An arginine stood out at this site, reaching from a target helix toward an aspartate and a threonine of the binder. Around it lay hydrophobic side chains and loops rich in acidic residues. The target was a DUF4443 domain-containing protein from Candidatus Micrarchaeota, possibly a single domain of it, and the binder was a 74-residue minibinder. All structures and outcomes here were computed, so they describe predicted interface quality and were never checked by experiment.

Target sequence: MRALKLIEGVKKKRFGPYPSFLPIDVLRAMWKLEQRKGREKLSNELGIGEWSTRSILKFLKGEGIVNVTPMGYKLTEKGFGFLRELKKYAVDTGTFPPTPLTLDKRSVGFLMRGKKPCRVLDIRDEAVRMGASGITLLSSKNGRFRFVDSGDEVQSDYYPALSKIYSKFRFRDGDMLLLCFGDEKDKLDRAAWMSFIKIYGSS

Starting binder: MSKAEEIKKKFNEIIDEIGSEEDKKTIKLVIKNLDIFLSNPKNQSQFLSILRQQAPRDAYEKMKKVFEEVMKKQ

Predicted structure:
């Protein structure tokens, strides 16, 4: 996956003594630039400062992934190629209402294409380090979700939000659903992306 | 005392033994939602499945034992 090679390039670059962004924020920026936008709007959507956003954009421009236009930053053809490849593995399912599966005020869903062996508590610890309150990690089988570690089936009548997600997105057997819950949506977005990289990356 | 109140009391005692404030925060959220799970007694395994994903292994095992003991009562 080219996205993993991209963030290795970020790790090699020096962005200051205490960078306020993570390598995954480069992926998040590229994802959010599917629609062209200015630096201020991107900074707000990332939930990081404009200095850090400028650094991310400078890196992406140097990689030939974004261009500057009078109307803001846009992905190049190379940039859209990276985004299309990444979308084969991940789908942001959007905000989730509070449920027994999403134990805090806010939650986001993150569909990951293809089941991967993972240690759920290691993924949960990473998401919490990123500012989430916790996660719920499920896998899809026969139109239903199951807890990835116990294998227990989630009853859709008890968790009605899952049936809405299933109907809206085309889940396949073996796909995983990550539910990240917490206090702030942009921290949940970071946590979901870090969890994805932990599961599907070389780490 | 209801089963929910007894479980919450005993879980809070276990939480005091946890060193990580992040883990305590997550488990307090599980406790806050306990009544939703207990409203359908057939959902006992789903509560434990959710708890298993949230709690450190040693805390989970203590909490699982408490949950199972209390849920056996009439």
């Amino acid at each position: 996956m080219r996205a993993l090679k991209l963030i290795e390039g970020v790790k090699k670059k020096r962005f200051g003594p205490y960078p306020s962004f993570l390598p995954i924020d480069v992926l998040r920026a590229m994802w959010k630039l599917e629609q062209r936008k200015g630096r201020e709007k991107l900074s707000n959507e990332l939930g990081i400062g404009e200095w850090s956003t400028r650094s991310i954009l400078k890196f992406l421009k140097g990689e030939g992934i974004v261009n500057v236009t009078p109307m803001g930053y846009k992905l190049t053809e190379k940039g859209f190629g990276f985004l299309r490849e990444l979308k084969k593995y991940a789908v942001d399912t959007g905000t989730f209402p509070p449920t027994p599966l999403t134990l805090d005020k806010r939650s986001v869903g993150f569909l990951m294409r293809g089941k991967k062996p993972c240690r759920v508590l290691d993924i949960r610890d990473e998401a919490v380090r990123m500012g989430a309150s916790g996660i719920t990690l499920l896998s899809s089988k026969n139109g239903r979700f199951r807890f990835v570690d116990s294998g227990d089936e989630v009853q859709s009548d008890y968790y009605p939000a899952l049936s809405k997600i299933y109907s809206k997105f085309r889940f396949r057997d073996g796909d995983m659903l990550l539910l990240c819950f917490g206090d702030e949506k942009d921290k949940l977005d970071r946590a979901a992306w870090m969890s994805f990289i932990k599961i599907y990356g070389s780490s | 005392m209801s089963k929910a109140e007894e479980i919450k009391k005993k879980f809070n005692e276990i939480i005091d033994e946890i060193g990580s404030e992040e883990d305590k925060k997550t488990i307090k959220l599980v406790i806050k939602n306990l009544d939703i799970f207990l409203s359908n007694p057939k959902n006992q395994s789903q509560f434990l499945s959710i708890l298993r994903q949230q709690a450190p292994r040693d805390a989970y095992e203590k909490m699982k034992k408490v949950f199972e003991e209390v849920m056996k009562k009439q």

Below, residues numbered up to 74 belong to the binder, and higher numbers belong to the target. At the start, binder helix 2 ran past the target's arginine, R124, and on to L103 and P100, while helix 3 lay against F147, D149 and the loop beyond. Each candidate was made from the best design so far, called the parent, and compared with it.

## Candidate 1

Mutating T to V at position 26 left the ranking about level. In helix 2, T26 had hydrogen-bonded to the target's R124 and the backbone of S133. Valine, similar in size but without a hydroxyl, only grazed them, while N40 and N43 gained hydrogen bonds to Y158 and Y159 respectively. The threonine's bonds were apparently dispensable or offset, and the parent stayed.

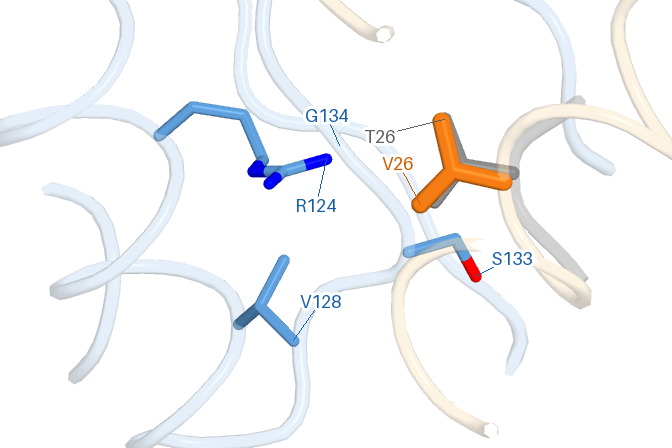
T to V at position 26 near target R124 and S133, with the old side chain gray, the new one orange and target residues blue. Dashes in these pictures mark polar contacts in a single prediction; the text goes by what most predictions agree on, which may be fewer bonds.

## Candidate 2

V to R at position 30, together with F to W at position 37, was predicted to diminish binding sharply. R30 packed against the target's L103, which valine had hardly reached, and W37 added Y159 to the existing P100 contact. However, their helix 2 neighbours L29 and N33 lost their packing on D104 and L103. The added bulk may have unseated this stretch, though neither mutation could be blamed alone.

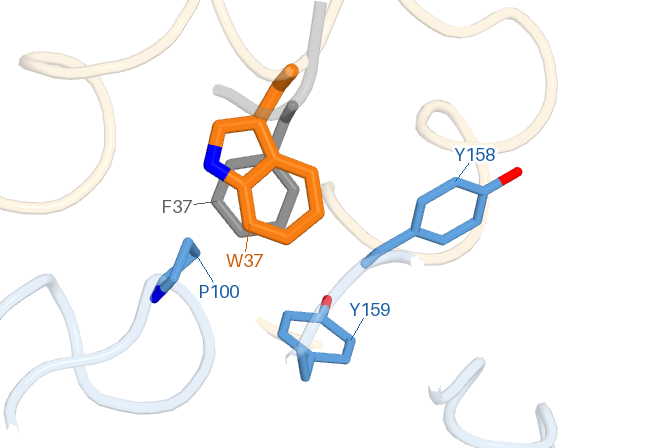
F to W at position 37, with target P100, Y158 and Y159.

## Candidate 3

With F to H at position 37 and S to P at position 49, the design ranked higher. H37 still rested on the target's P100 and gained a backbone hydrogen bond to Y158. In helix 3, P49 gave up serine's hydrogen bonds to S150 and D152 and packed against F147 and D152. Elsewhere, K25 formed a salt bridge with D104, and D23 no longer sat close to the like-charged D125.

Proline usually strains a helix, but its compact ring may have suited the aromatic F147. The credit could not be divided, and both mutations were carried forward in the new parent.

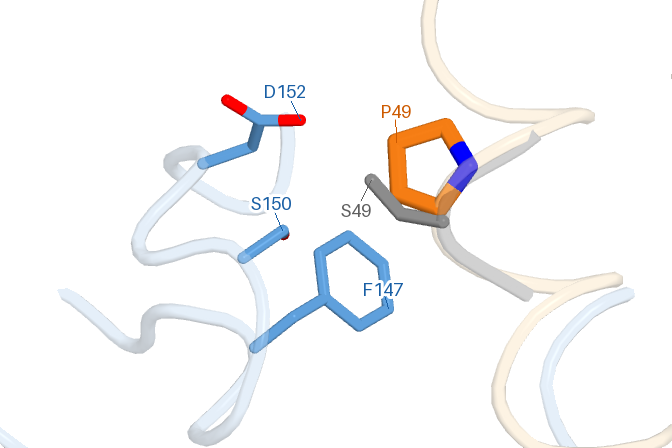
S to P at position 49, with target F147, S150 and D152.

## Candidate 4

A to S at position 55 was far inferior by the score. A55, in the loop after helix 3, had only brushed the target's L121 and R124. With serine, the complex could not be modelled with confidence, so no contacts were available to explain the size of the drop.

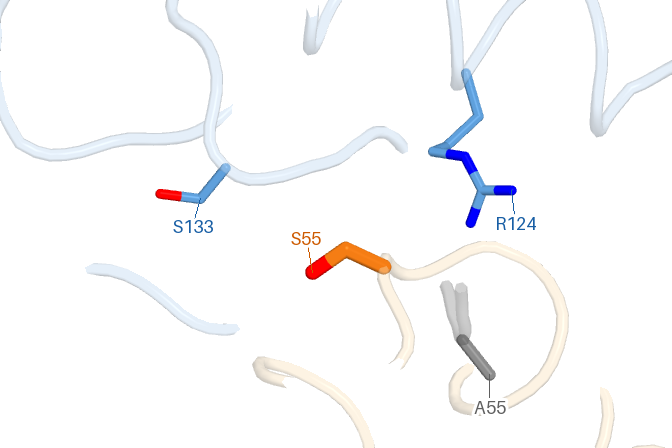
A to S at position 55, with target R124 and S133.

## Candidate 5

Changing Q to P at position 53 was expected to reduce affinity greatly. From helix 3, Q53 had packed against the target's V120, L137 and D149, and hydrogen-bonded to D149 and the L137 backbone. Proline kept only the V120 contact. Losing a long side chain with an amide tip probably removed an anchor, and proline may also have distorted the helix.

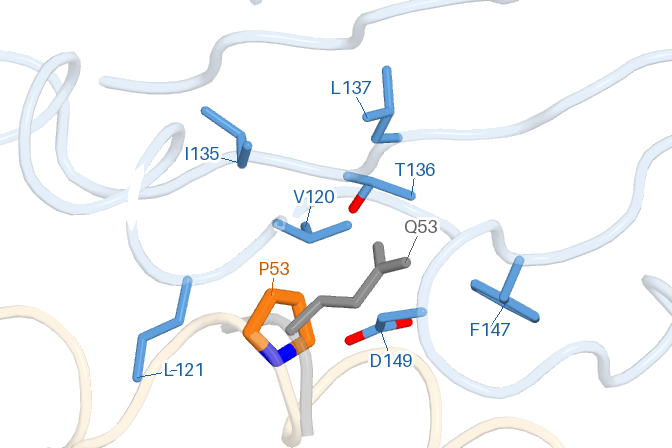
Q to P at position 53, with target V120, L137 and D149.

## Candidate 6

The candidate with T to L at position 26 ranked lower than the parent. Leucine lost the hydrogen bonds to the target's R124 and S133 and made only glancing contacts. D23 also lost its salt bridge to R124. Since valine had been tolerated without a hydroxyl, leucine's greater size was the likelier problem.

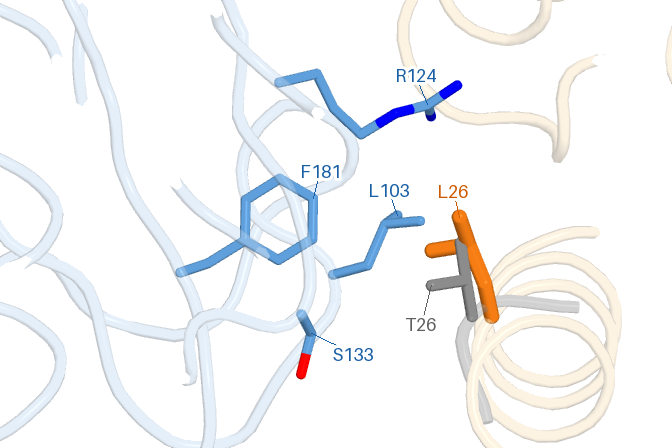
T to L at position 26, with target R124, S133 and F181.

## Candidate 7

E to L at position 22 and Q to N at position 53 were together predicted to diminish binding. L22 packed on the target's V128, as glutamate had. N53 kept the hydrogen bond to the L137 backbone and touched V120 and T136, but lost D149. The shorter amide plausibly could not span both partners, although an effect of L22 was not excluded.

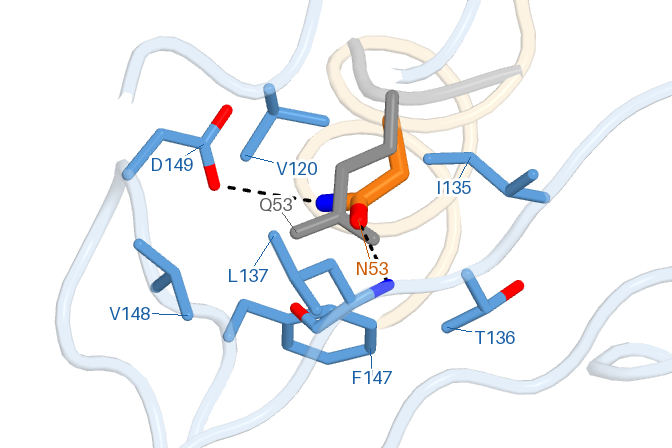
Q to N at position 53, with target V120, T136, L137 and D149.

## Candidate 8

L to V at position 29 was inferior by the score. L29, in helix 2, had lain against the target's L103 and D104, whereas valine reached only L103. The K25 salt bridge to D104 also disappeared. A shorter, beta-branched side chain seemed to cover this patch less well.

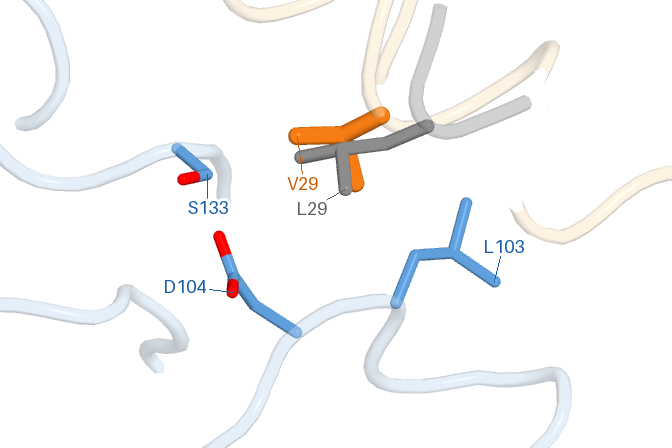
L to V at position 29, with target L103 and D104.

## Candidate 9

Combining T to S at position 26 with P to A at position 56 made little difference to the ranking. Serine preserved the hydrogen bonds to the target's R124 and S133 backbone, consistent with a small side chain sufficing there. Loop position 56 stayed peripheral, skimming L121 instead of R124. E22 gained a salt bridge to R129, while K25 lost its bridges to D104 and D183. The parent was retained.

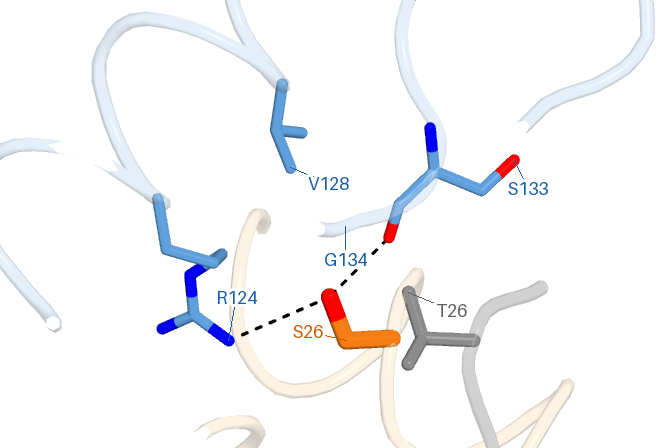
T to S at position 26, with target R124 and S133.

## Candidate 10

E to D at position 22, paired with N to W at position 40, left predicted binding essentially unchanged. D22 still packed on the target's V128. W40, in the loop between helices 2 and 3, settled against Y158, which asparagine had scarcely met. The new aromatic contact brought no net benefit in this pairing, and neither mutation was kept.

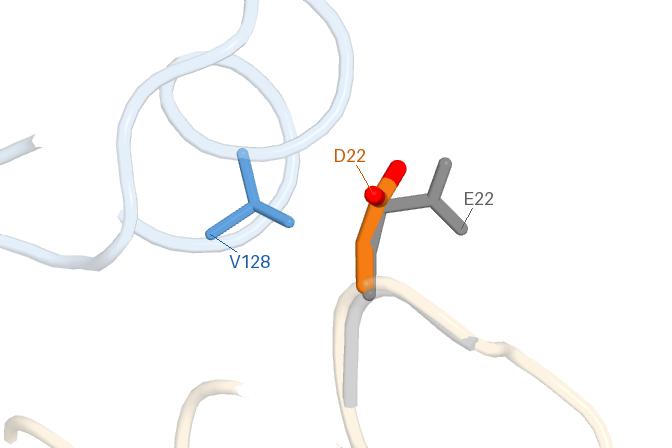
E to D at position 22, with target V128.

## Candidate 11

Q to D at position 46 was expected to enhance affinity. In helix 3, Q46 had packed on the target's V154 and Q155 and hydrogen-bonded to the backbone of E153 and Q155. Aspartate kept that packing, bonded to the backbone of Q155 and S156, and added packing and a hydrogen bond with Y159. Nearby, K42 came to rest on Q155 and S156, and N43 bonded to S156.

A short carboxylate is well suited to accepting bonds from backbone NH groups and a tyrosine hydroxyl, which probably explained its fit even in an acidic loop. This candidate became the parent.

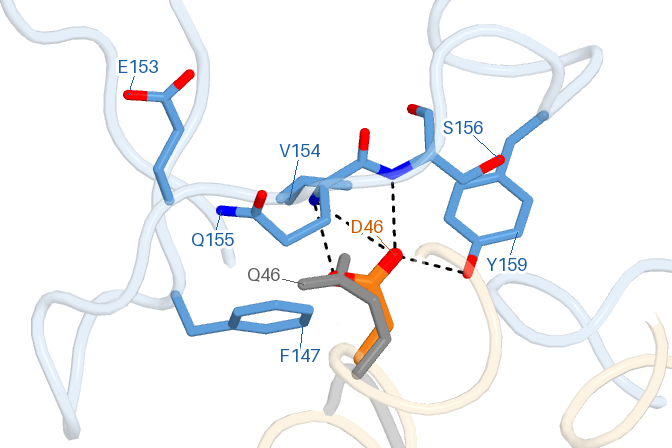
Q to D at position 46, with target V154, Q155, S156 and Y159.

## Candidate 12

D to H at position 46 ranked lower. Histidine packed broadly on the target's F147, V154, Q155 and Y158 and still bonded to the Q155 backbone, but the bonds to S156 and Y159 were gone. K42 and S45 also lost their packing on Q155. Like glutamine before it, the larger residue appeared to match this loop less well than aspartate.

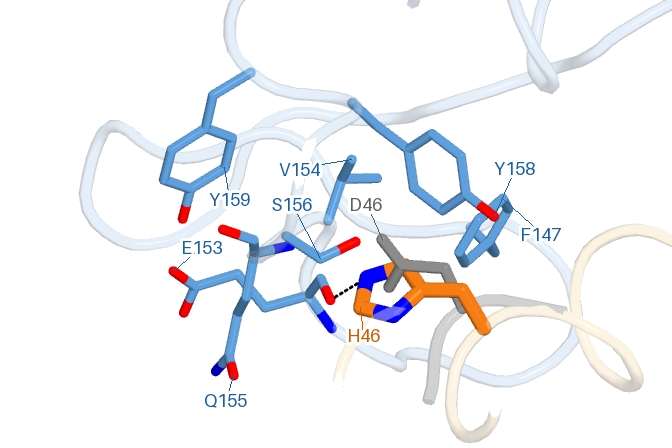
D to H at position 46, with target F147, Q155, S156 and Y159.

## Candidate 13

Mutating L to F at position 29 was predicted to diminish binding. Phenylalanine kept both target partners, L103 and D104, but D23 lost its salt bridge to R124, and T26 lost its bonds to R124 and S133. R124 bonded instead to the binder backbone at Q53 and A55. The ring may have been too bulky for helix 2 to sit as before.

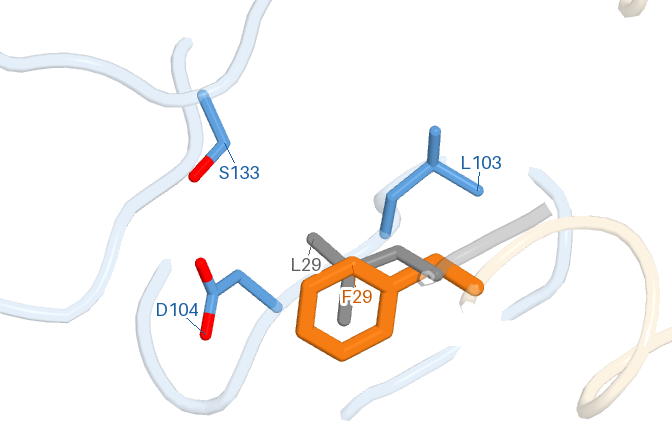
L to F at position 29, with target L103, D104 and S133.

## Candidate 14

Q to N at position 54 scored about the same as the parent. At the end of helix 3, Q54 had packed on the target's L103 and F181 and made hydrogen bonds with P100, R124 and T136. Asparagine replaced these with a bond to the I135 backbone, while N33 and H37 gained bonds to the backbone of L103 and P100. Such rearrangement may have compensated. The mutation was not adopted.

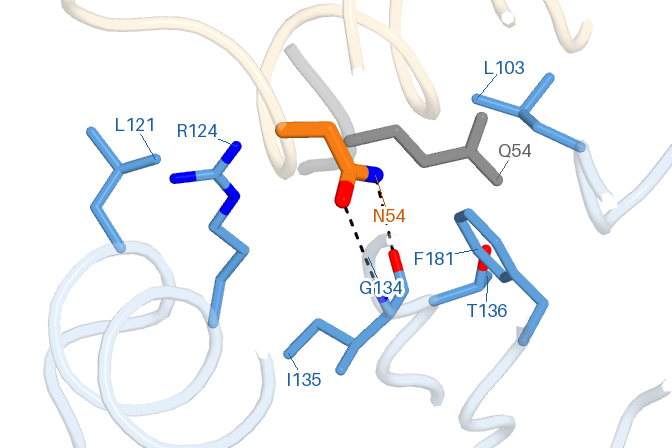
Q to N at position 54, with target L103, I135, T136 and F181.

## Candidate 15

P to W at position 49, with I to L at position 50, was expected to reduce affinity. W49 lay against the target's F147, D149 and S150, while L50 kept F147 but lost isoleucine's packing on P100 and L101. Q53 also lost its hold on D149. Crowding by tryptophan, poorer hydrophobic filling by leucine, or both could have been responsible.

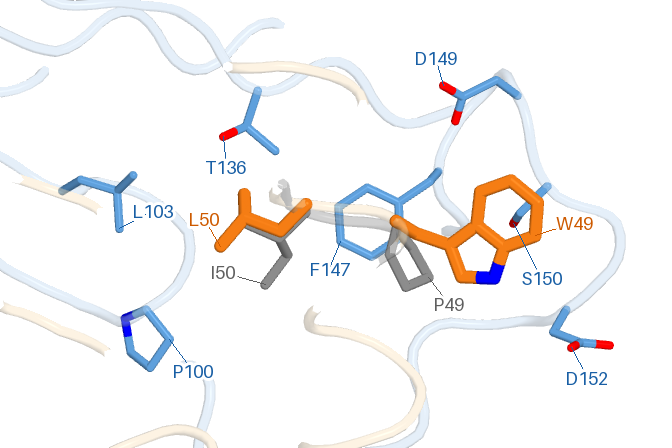
P to W at position 49 and I to L at position 50, with target P100, F147, D149 and S150.

## Candidate 16

The ranking hardly moved with N to K at position 33. In helix 2, lysine maintained the packing on the target's L103 and reached the backbone of T99 and T102 with new hydrogen bonds. Meanwhile, K25 lost its salt bridges and I36 left P100. Gains and losses may have cancelled, and the parent stayed.

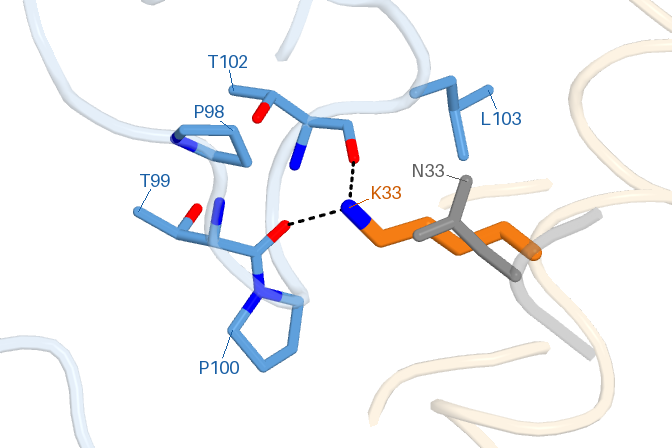
N to K at position 33, with target T99, T102 and L103.

## Candidate 17

R to W at position 57 was neither superior nor inferior by the score. From the loop after helix 3, R57 had packed on the target's L121 and formed salt bridges with D122 and D125. Tryptophan made only faint contact with L121. Those bridges seemed to contribute little, as is common for charge pairs exposed to water. R57 was retained.

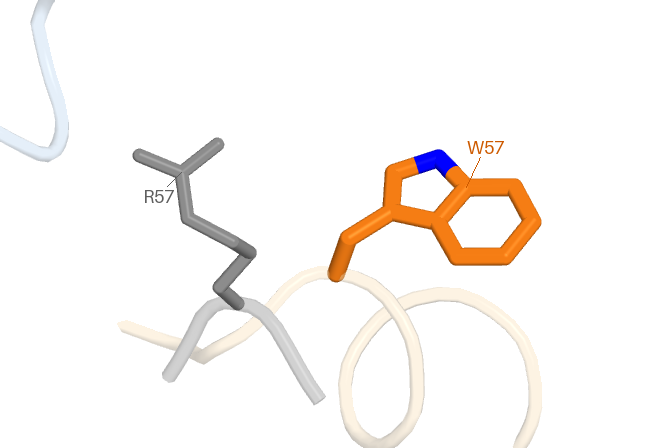
R to W at position 57, with the old binder laid onto the new pose and no target residue close enough to be drawn.

## Candidate 18

L to I at position 29, together with A to F at position 55, ranked lower. I29 packed on the target's L103, D104 and S133, while F55 merely grazed L121. The binder shifted as a whole: K25 traded its salt bridges for bonds to the backbone of G131 and A132, and I36 left P100. Both positions had been sensitive to single mutations, so either could have caused the decline.

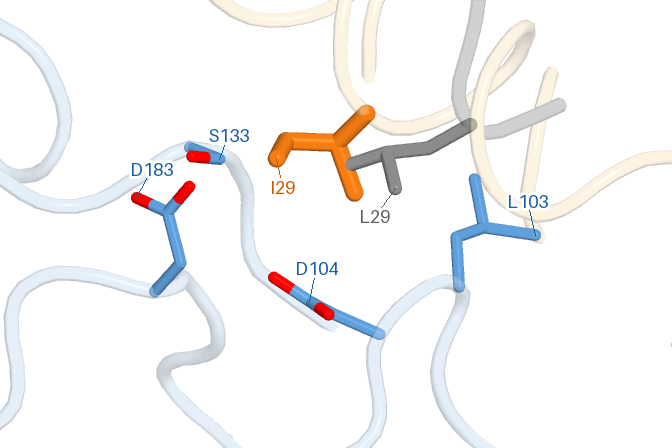
L to I at position 29, with target L103, D104 and S133.

## The final design

Candidate 11 was the best overall, ranking above the start with a confidently predicted interface. It carried F to H at position 37, S to P at position 49 and Q to D at position 46.

Final binder: MSKAEEIKKKFNEIIDEIGSEEDKKTIKLVIKNLDIHLSNPKNQSDFLPILRQQAPRDAYEKMKKVFEEVMKKQ

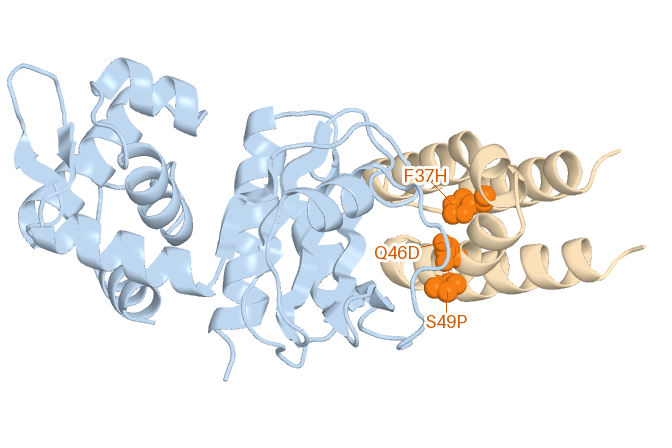
The whole final complex, with the target pale blue, the binder pale orange and the side chains that differ from the start as orange spheres.

## What the predictions favored

On binder helix 3, the predictions favored aspartate over glutamine or histidine at position 46, accepting hydrogen bonds from the target's Q155, S156 and Y159. At position 53 they favored glutamine, long enough to link the L137 backbone with D149. Compact P49 and hydrophobic I50 covered F147, with I50 also reaching P100 and L101, although their support came only from paired mutations, as did that for H37 beside P100.

On helix 2, they favored leucine at position 29 against L103 and D104, and a small residue at position 26 beside R124, where a hydroxyl appeared optional. The D23 salt bridge to R124 was lost in two lower-ranking candidates and seemed worth preserving. In the loop after helix 3, alanine was preferred at position 55 despite its slight contact.

The changes to avoid were proline at 53, serine at 55, leucine at 26, valine or phenylalanine at 29, and the bulky pairing of R30 with W37. Positions 33, 54 and 57 each tolerated a substitution, and the K25 salt bridges could be lost without a net penalty. Overall, the predictions favored side chains of the right length and shape with well-placed hydrogen bonds, and extra bulk brought no gain.